# Shaping a minibinder against a DUF7793 protein

Our target is a DUF7793 domain-containing protein from Bacteroidota. Its site combines hydrophobic side chains on helices and strands with several charged and polar neighbours.

Target sequence: MSLIYRGKYSDFWVSDGILYFEYHPIPLVDLKIAKAIVGERLDFQEGRSFPILCKTRGIHDANKAARDYLATQGSYLATAVAVLEERLVAQHMLKLYLKANQPLIPTEVFTEEYYALQFLKPFIKP

Starting 90-residue minibinder: MSERERLRIQLRELLRLIRRAGEEAGDSPEALREAATGLRFLLAQVSRAGLSEEFDDDAGDDAIMRRIRAAADAASDDEDDDDDPRFFVV

The binder lays its first two helices against target Val89, Met93 and Leu96, while its tail reaches target Phe21, Ile59 and Leu94. All structures and outcomes here come from comparing computed models, not from measurement.

Each mutant is compared with its parent, the best design so far. Residues belong to the binder unless marked as the target's.

## 1. Positions 11 and 37

Leu11 grazes target Leu96, and Thr37 grazes target His60, Asp61 and Met93. With lysine in place of Leu11 and serine in place of Thr37, would the binder hold more firmly?

Result: No, far less firmly, by prediction. No reliable complex emerges, so contacts cannot tell us why.

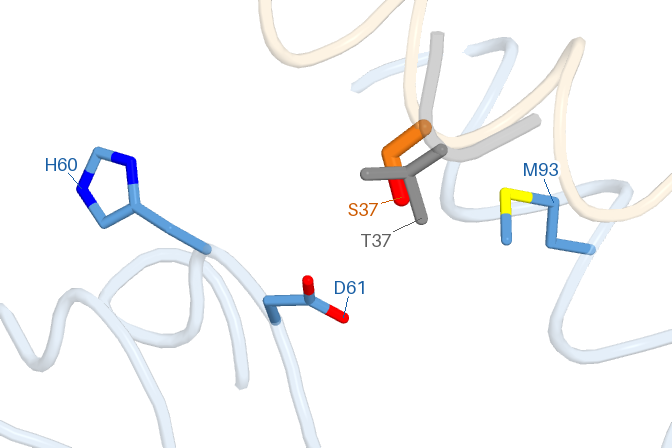
Serine (new, orange) in place of Thr37 (old, gray), with target His60, Asp61 and Met93 (blue). In every panel, a dashed line is a polar contact in that particular model; the discussion ignores those that don't recur across predictions.

## 2. Positions 41 and 80

Phe41 rests on target Met93 and Leu96; Asp80 skims target residues including Lys64 and Arg67. Is binding better or worse with isoleucine in place of Phe41 and tyrosine in place of Asp80?

Result: Much worse, the model predicts, with no dependable placement. Isoleucine may cover too little hydrophobic surface, though either substitution could be responsible.

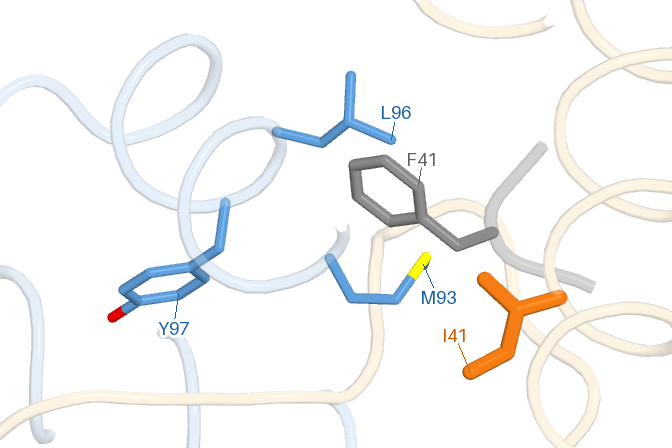
Isoleucine in place of Phe41, with target Met93, Leu96 and Tyr97.

## 3. Positions 14, 33, 37 and 89

Take valine in place of Leu14, tyrosine in place of Arg33, methionine in place of Thr37 and tyrosine in place of Val89. Leu14 meets target Val89, Arg33 hydrogen-bonds to target His60, which Thr37 brushes, and binder Val89 meets target Val83. A colleague expects poorer binding; do you?

Result: Predicted binding is far poorer, with no convincing complex. Crowding by the bulkier side chains is one possibility.

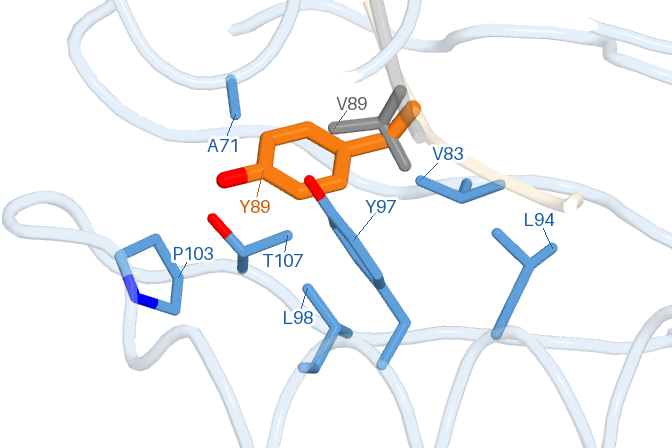
Tyrosine in place of Val89, with target Val83, Leu94 and Tyr97.

## 4. Positions 30 and 45

On helix 2, Glu30 brushes target His60, and Gln45 has no lasting partner. Are leucine in place of Glu30 and methionine in place of Gln45 worth keeping?

Result: Yes, predicted binding improves, and this becomes the parent. Leu30 settles against target His60, while Met45 stays unengaged. A nonpolar neighbour may suit the histidine ring, but neither substitution is tested alone.

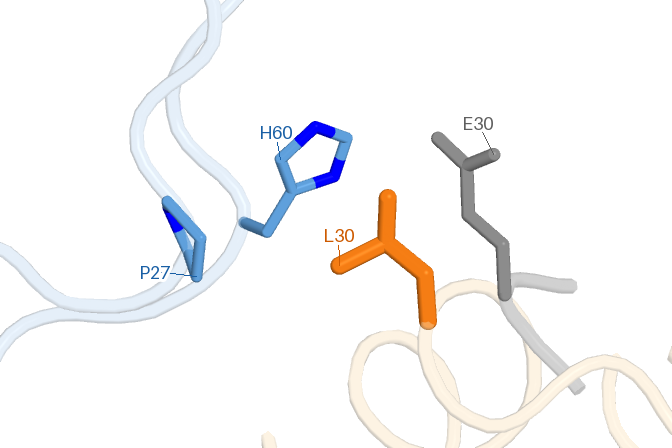
Leucine in place of Glu30, with target Pro27 and His60.

## 5. Positions 45 and 85

Met45 lacks a steady partner, and the tail's Pro85 skims target Tyr97 and Asn101. Would glutamate in place of Met45 and threonine in place of Pro85 tighten the hold?

Result: No, the predicted hold is far weaker, and the placement uncertain. Losing proline's rigidity might loosen the tail.

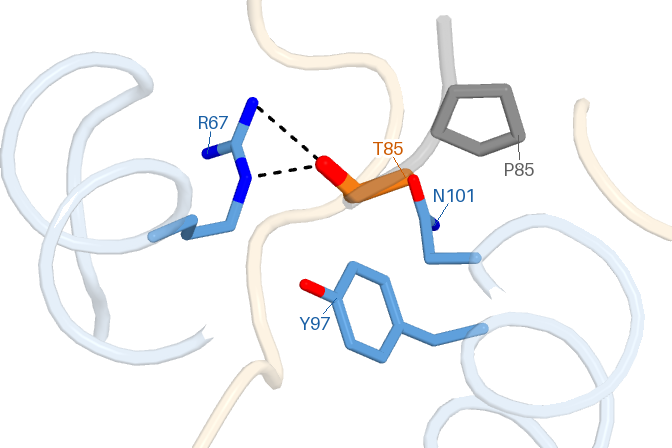
Threonine in place of Pro85, with target Arg67, Tyr97 and Asn101.

## 6. Positions 18, 30, 40 and 80

Ile18 meets target Val89, Leu30 meets target His60, Arg40 pairs with target Asp61, and Asp80 grazes target Lys64. Does binding rise or fall with aspartate in place of Ile18, serine in place of Leu30, glutamate in place of Arg40 and tyrosine in place of Asp80?

Result: Predicted binding falls steeply, leaving no trustworthy complex. Plausibly, Asp18 brings charge to a hydrophobic contact and Glu40 repels its former salt-bridge partner.

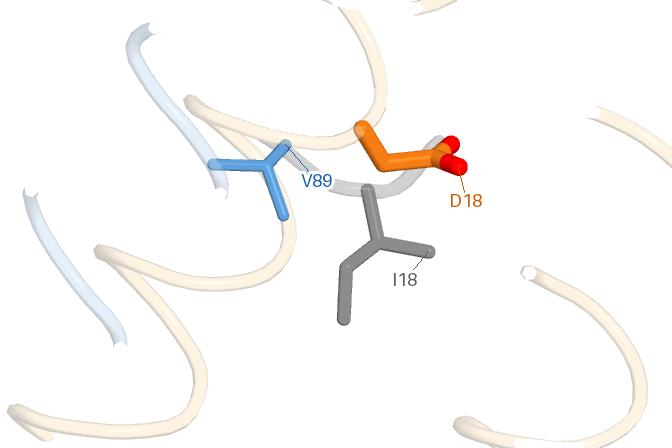
Aspartate in place of Ile18, overlaid on the parent's pose, with target Val89.

## 7. Positions 30, 56, 59 and 88

Consider glutamate in place of Leu30, alanine in place of Asp56, leucine in place of Ala59 and arginine in place of Phe88. Leu30 touches target His60, the two helix 3 residues lack steady partners, and Phe88 brushes target Arg67, Leu70, Ala71 and Tyr97. Is this a poorer binder or not?

Result: It is predicted to be poorer. None of the new residues holds a contact, and Phe87 and Val89 lose target Leu94 and Thr56, respectively. Charge at 88 may dislodge the tail.

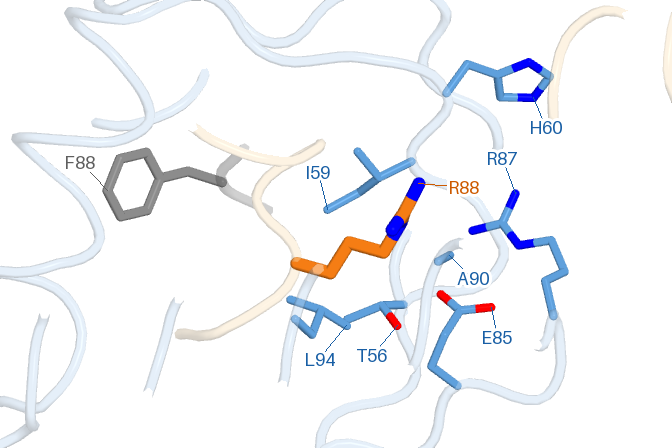
Arginine in place of Phe88, with the parent overlaid on the new pose, and target Thr56, Ile59 and Leu94.

## 8. Positions 75, 80, 87 and 88

Ala75 grazes target Asp61, Asp80 target Lys64, and Phe88 the target's Leu70 region; Phe87 rests on target Leu94. Should we keep arginine in place of Ala75, glutamate in place of Asp80, leucine in place of Phe87 and methionine in place of Phe88?

Result: No, computed binding declines. Yet Arg75 gains a salt bridge to target Asp61, Met88 nestles against target Ile59, Ala62 and Leu70, and the other two keep their partners. The contacts leave this decline unexplained.

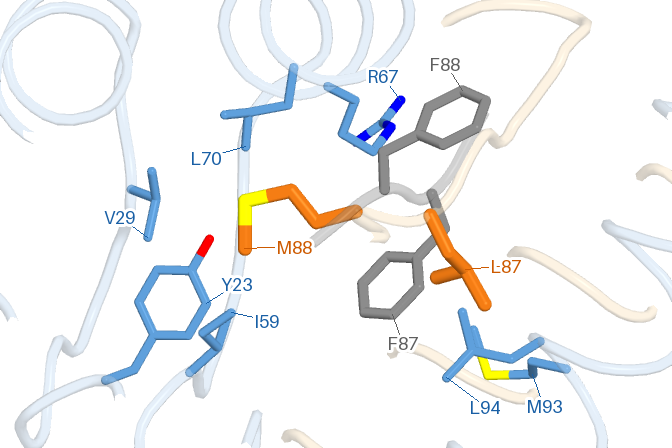
Methionine in place of Phe88 and leucine in place of Phe87, with target Ile59, Leu70 and Leu94.

## 9. Positions 7, 14, 21 and 87

Leu14 lies against target Met93 and Leu96, and Phe87 against target Leu94; Leu7 skims target Leu96, and Ala21 target Val89. Would glutamate in place of both Leu7 and Leu14, leucine in place of Ala21 and isoleucine in place of Phe87 strengthen the grip?

Result: No, the modelled grip weakens greatly, with no reliable arrangement. Charges on helix 1's hydrophobic face are a likely cause.

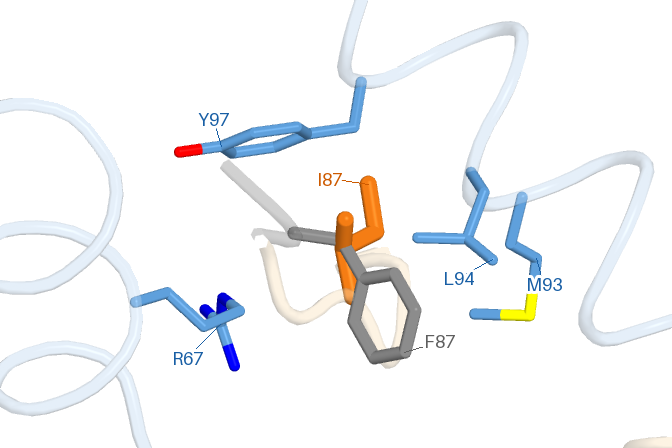
Isoleucine in place of Phe87, with target Met93, Leu94 and Tyr97.

## 10. Positions 13 and 41

Glu13 brushes target His92, and Phe41 spans target Met93, Leu96 and Tyr97. Is binding better or worse with aspartate in place of Glu13 and tryptophan in place of Phe41?

Result: Far worse, by prediction. Asp13 has no steady partner, Trp41 loses target Leu96, and distant Val90 loses target Phe21. The larger ring may shift how the binder sits.

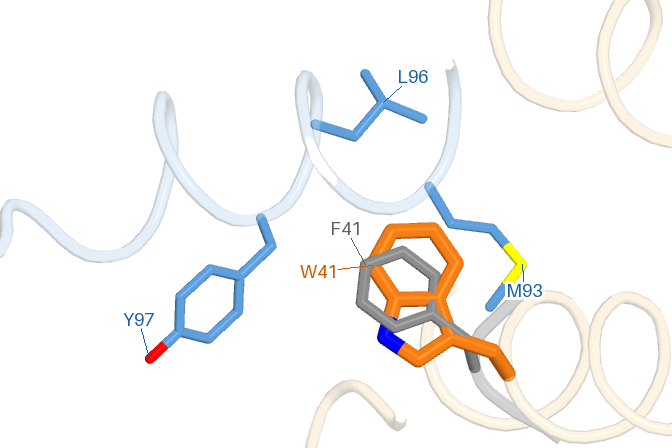
Tryptophan in place of Phe41, with target Met93, Leu96 and Tyr97.

## 11. Positions 17, 45, 88 and 89

Try asparagine in place of Leu17, histidine in place of Met45, tryptophan in place of Phe88 and alanine in place of Val89. Leu17 meets target Leu88 and His92, and Val89 target Cys54 and Thr56; Met45 is unengaged and Phe88 loosely seated. Would you side with a colleague who expects weaker binding?

Result: Modelled binding is weaker. Asn17 hydrogen-bonds to target His92 and Trp88 packs more closely, but Ala89 keeps only its backbone hydrogen bond to target Tyr23, and Leu14 loses target Met93. Lost hydrophobic packing may outweigh the gains.

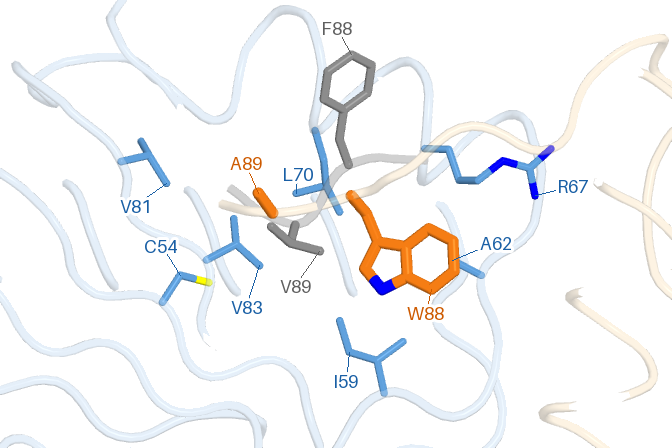
Tryptophan in place of Phe88 and alanine in place of Val89, with target Cys54, Ile59 and Leu70.

## 12. Positions 46 and 90

Val46 makes no lasting contact, and terminal Val90 touches target Phe21 and Cys54. Are alanine in place of Val46 and phenylalanine in place of Val90 worth adopting?

Result: Yes, predicted binding improves, giving a new parent. Phe90 keeps both partners and adds target Arg41, Ile52, Gly74, Ser75 and Val81. The ring probably fills space that valine leaves empty, though Ala46 may contribute.

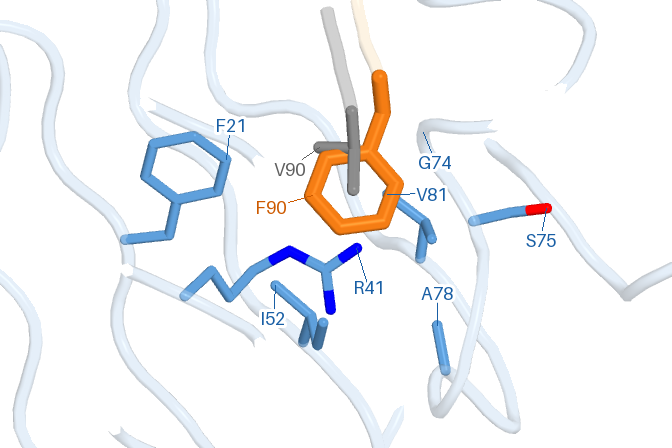
Phenylalanine in place of Val90, with target Phe21, Gly74, Ser75 and Val81.

## 13. Positions 41 and 48

Phe41 still covers target Met93, Leu96 and Tyr97, and Arg48 grazes target Asn101. Would tryptophan in place of Phe41 and alanine in place of Arg48 give a firmer hold?

Result: No, a looser one is predicted. Trp41 retains only target Met93, and Ala48 has no steady partner. Met45 gains target Leu96, but the tail's salt bridges to target Arg67 and Asp68 vanish. Tryptophan again seems too bulky, although never tested alone.

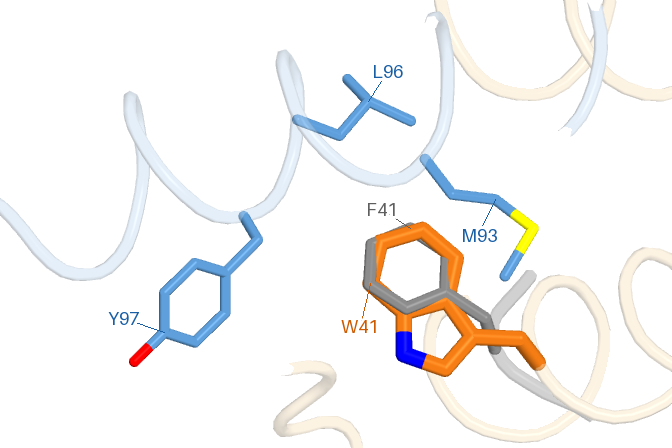
Tryptophan in place of Phe41, beside target Met93, Leu96 and Tyr97.

## 14. Positions 37, 38, 88 and 90

Thr37 hydrogen-bonds to target His60's backbone, Gly38 skims target Val89 and Met93, Phe88 meets target Ile59 and Leu70, and Phe90 occupies the target's Phe21 pocket. How does binding fare with isoleucine in place of Thr37, glutamate in place of Gly38, lysine in place of Phe88 and valine in place of Phe90?

Result: Far worse in the model, and the binder sits differently. Of the four, only Glu38 engages, at target His92 and Leu96. Removing two rings plausibly unmoors the tail.

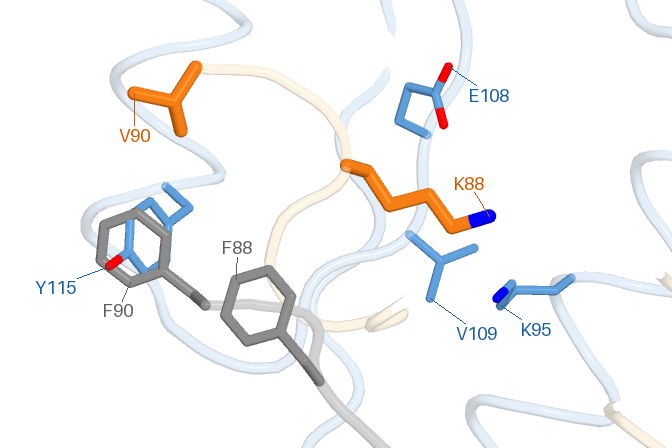
Valine in place of Phe90 and lysine in place of Phe88, with the parent overlaid on the new pose, and target Lys95, Glu108, Val109 and Tyr115.

## 15. Positions 38 and 81

Gly38 lightly touches target Val89 and Met93, and Asp81 brushes target Lys64. Someone suggests that isoleucine in place of Gly38 and tryptophan in place of Asp81 weaken binding; what do you think?

Result: Predicted binding weakens sharply, with no credible complex. Position 38 may have little room for a side chain.

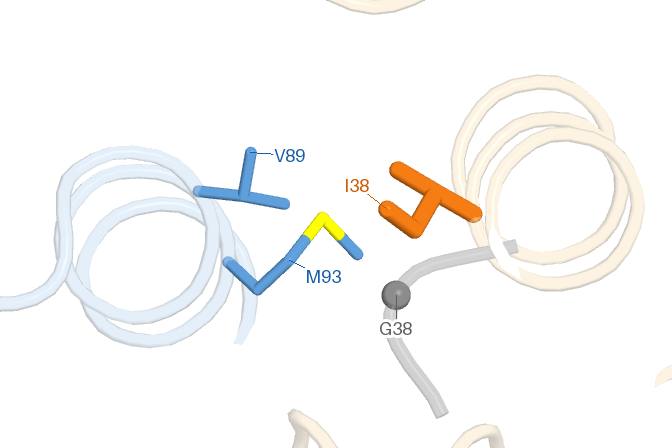
Isoleucine in place of Gly38, with target Val89 and Met93.

## 16. Positions 10, 37, 86 and 88

Gln10 meets target Leu96, Thr37 bonds to target His60, and Phe88 meets target Ile59 and Leu70. Arg86 touches target Arg67, Ala71 and Tyr97 and pairs with target Asp68. Should we keep glycine in place of both Gln10 and Arg86, valine in place of Thr37 and tyrosine in place of Phe88?

Result: Yes, computed binding improves, and all four stay. Val37 lies against target Asp61 and Met93, Tyr88 against target Ile59 and Ala62, and Leu14 gains target Leu96. Both glycines make only glancing contact. Better packing may offset the lost polar bonds, but no single substitution can claim the credit.

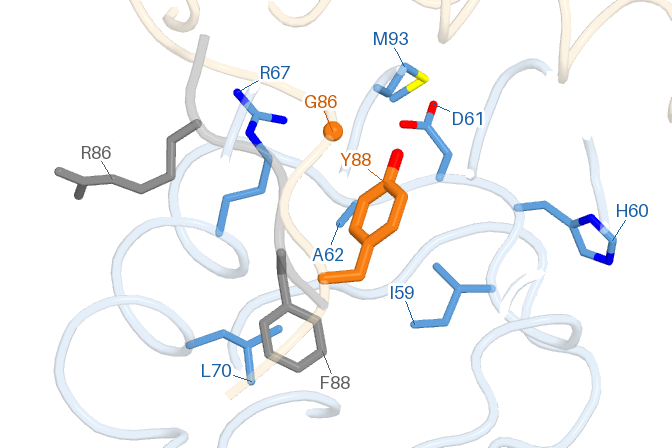
Tyrosine in place of Phe88 and glycine in place of Arg86, with target Ile59, Ala62 and Arg67.

## What the target wants

The best design combines the substitutions of mutants 4, 12 and 16, and is predicted to bind far better than the start.

Final sequence: MSERERLRIGLRELLRLIRRAGEEAGDSPLALREAAVGLRFLLAMASRAGLSEEFDDDAGDDAIMRRIRAAADAASDDEDDDDDPGFYVF

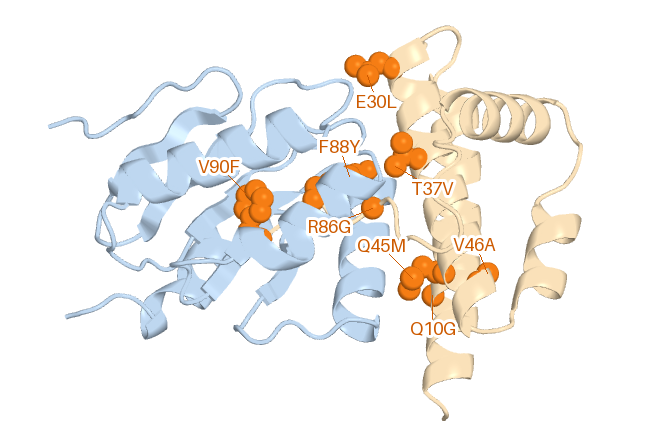
The final complex, with the target pale blue, the binder pale orange and changed side chains as orange spheres.

On the helices, the predictions favor a hydrophobic face: aliphatic residues at 14, 17, 18 and 37, phenylalanine at 41 and methionine at 45, covering the target from Leu88 to Tyr97. Around it, Leu30 meets target His60, Arg33 and Arg40 pair with target Asp61, and Glu34 pairs with target Arg87.

In the tail, they favor aromatic rings at 87, 88 and 90, against target Leu94, Ile59 and Phe21 respectively, with valine at 89.

They argue against charge at 14, 18 or 88, isoleucine or tryptophan at 41, and bulk at 38. Since every mutant carries several substitutions, each of these preferences remains an inference.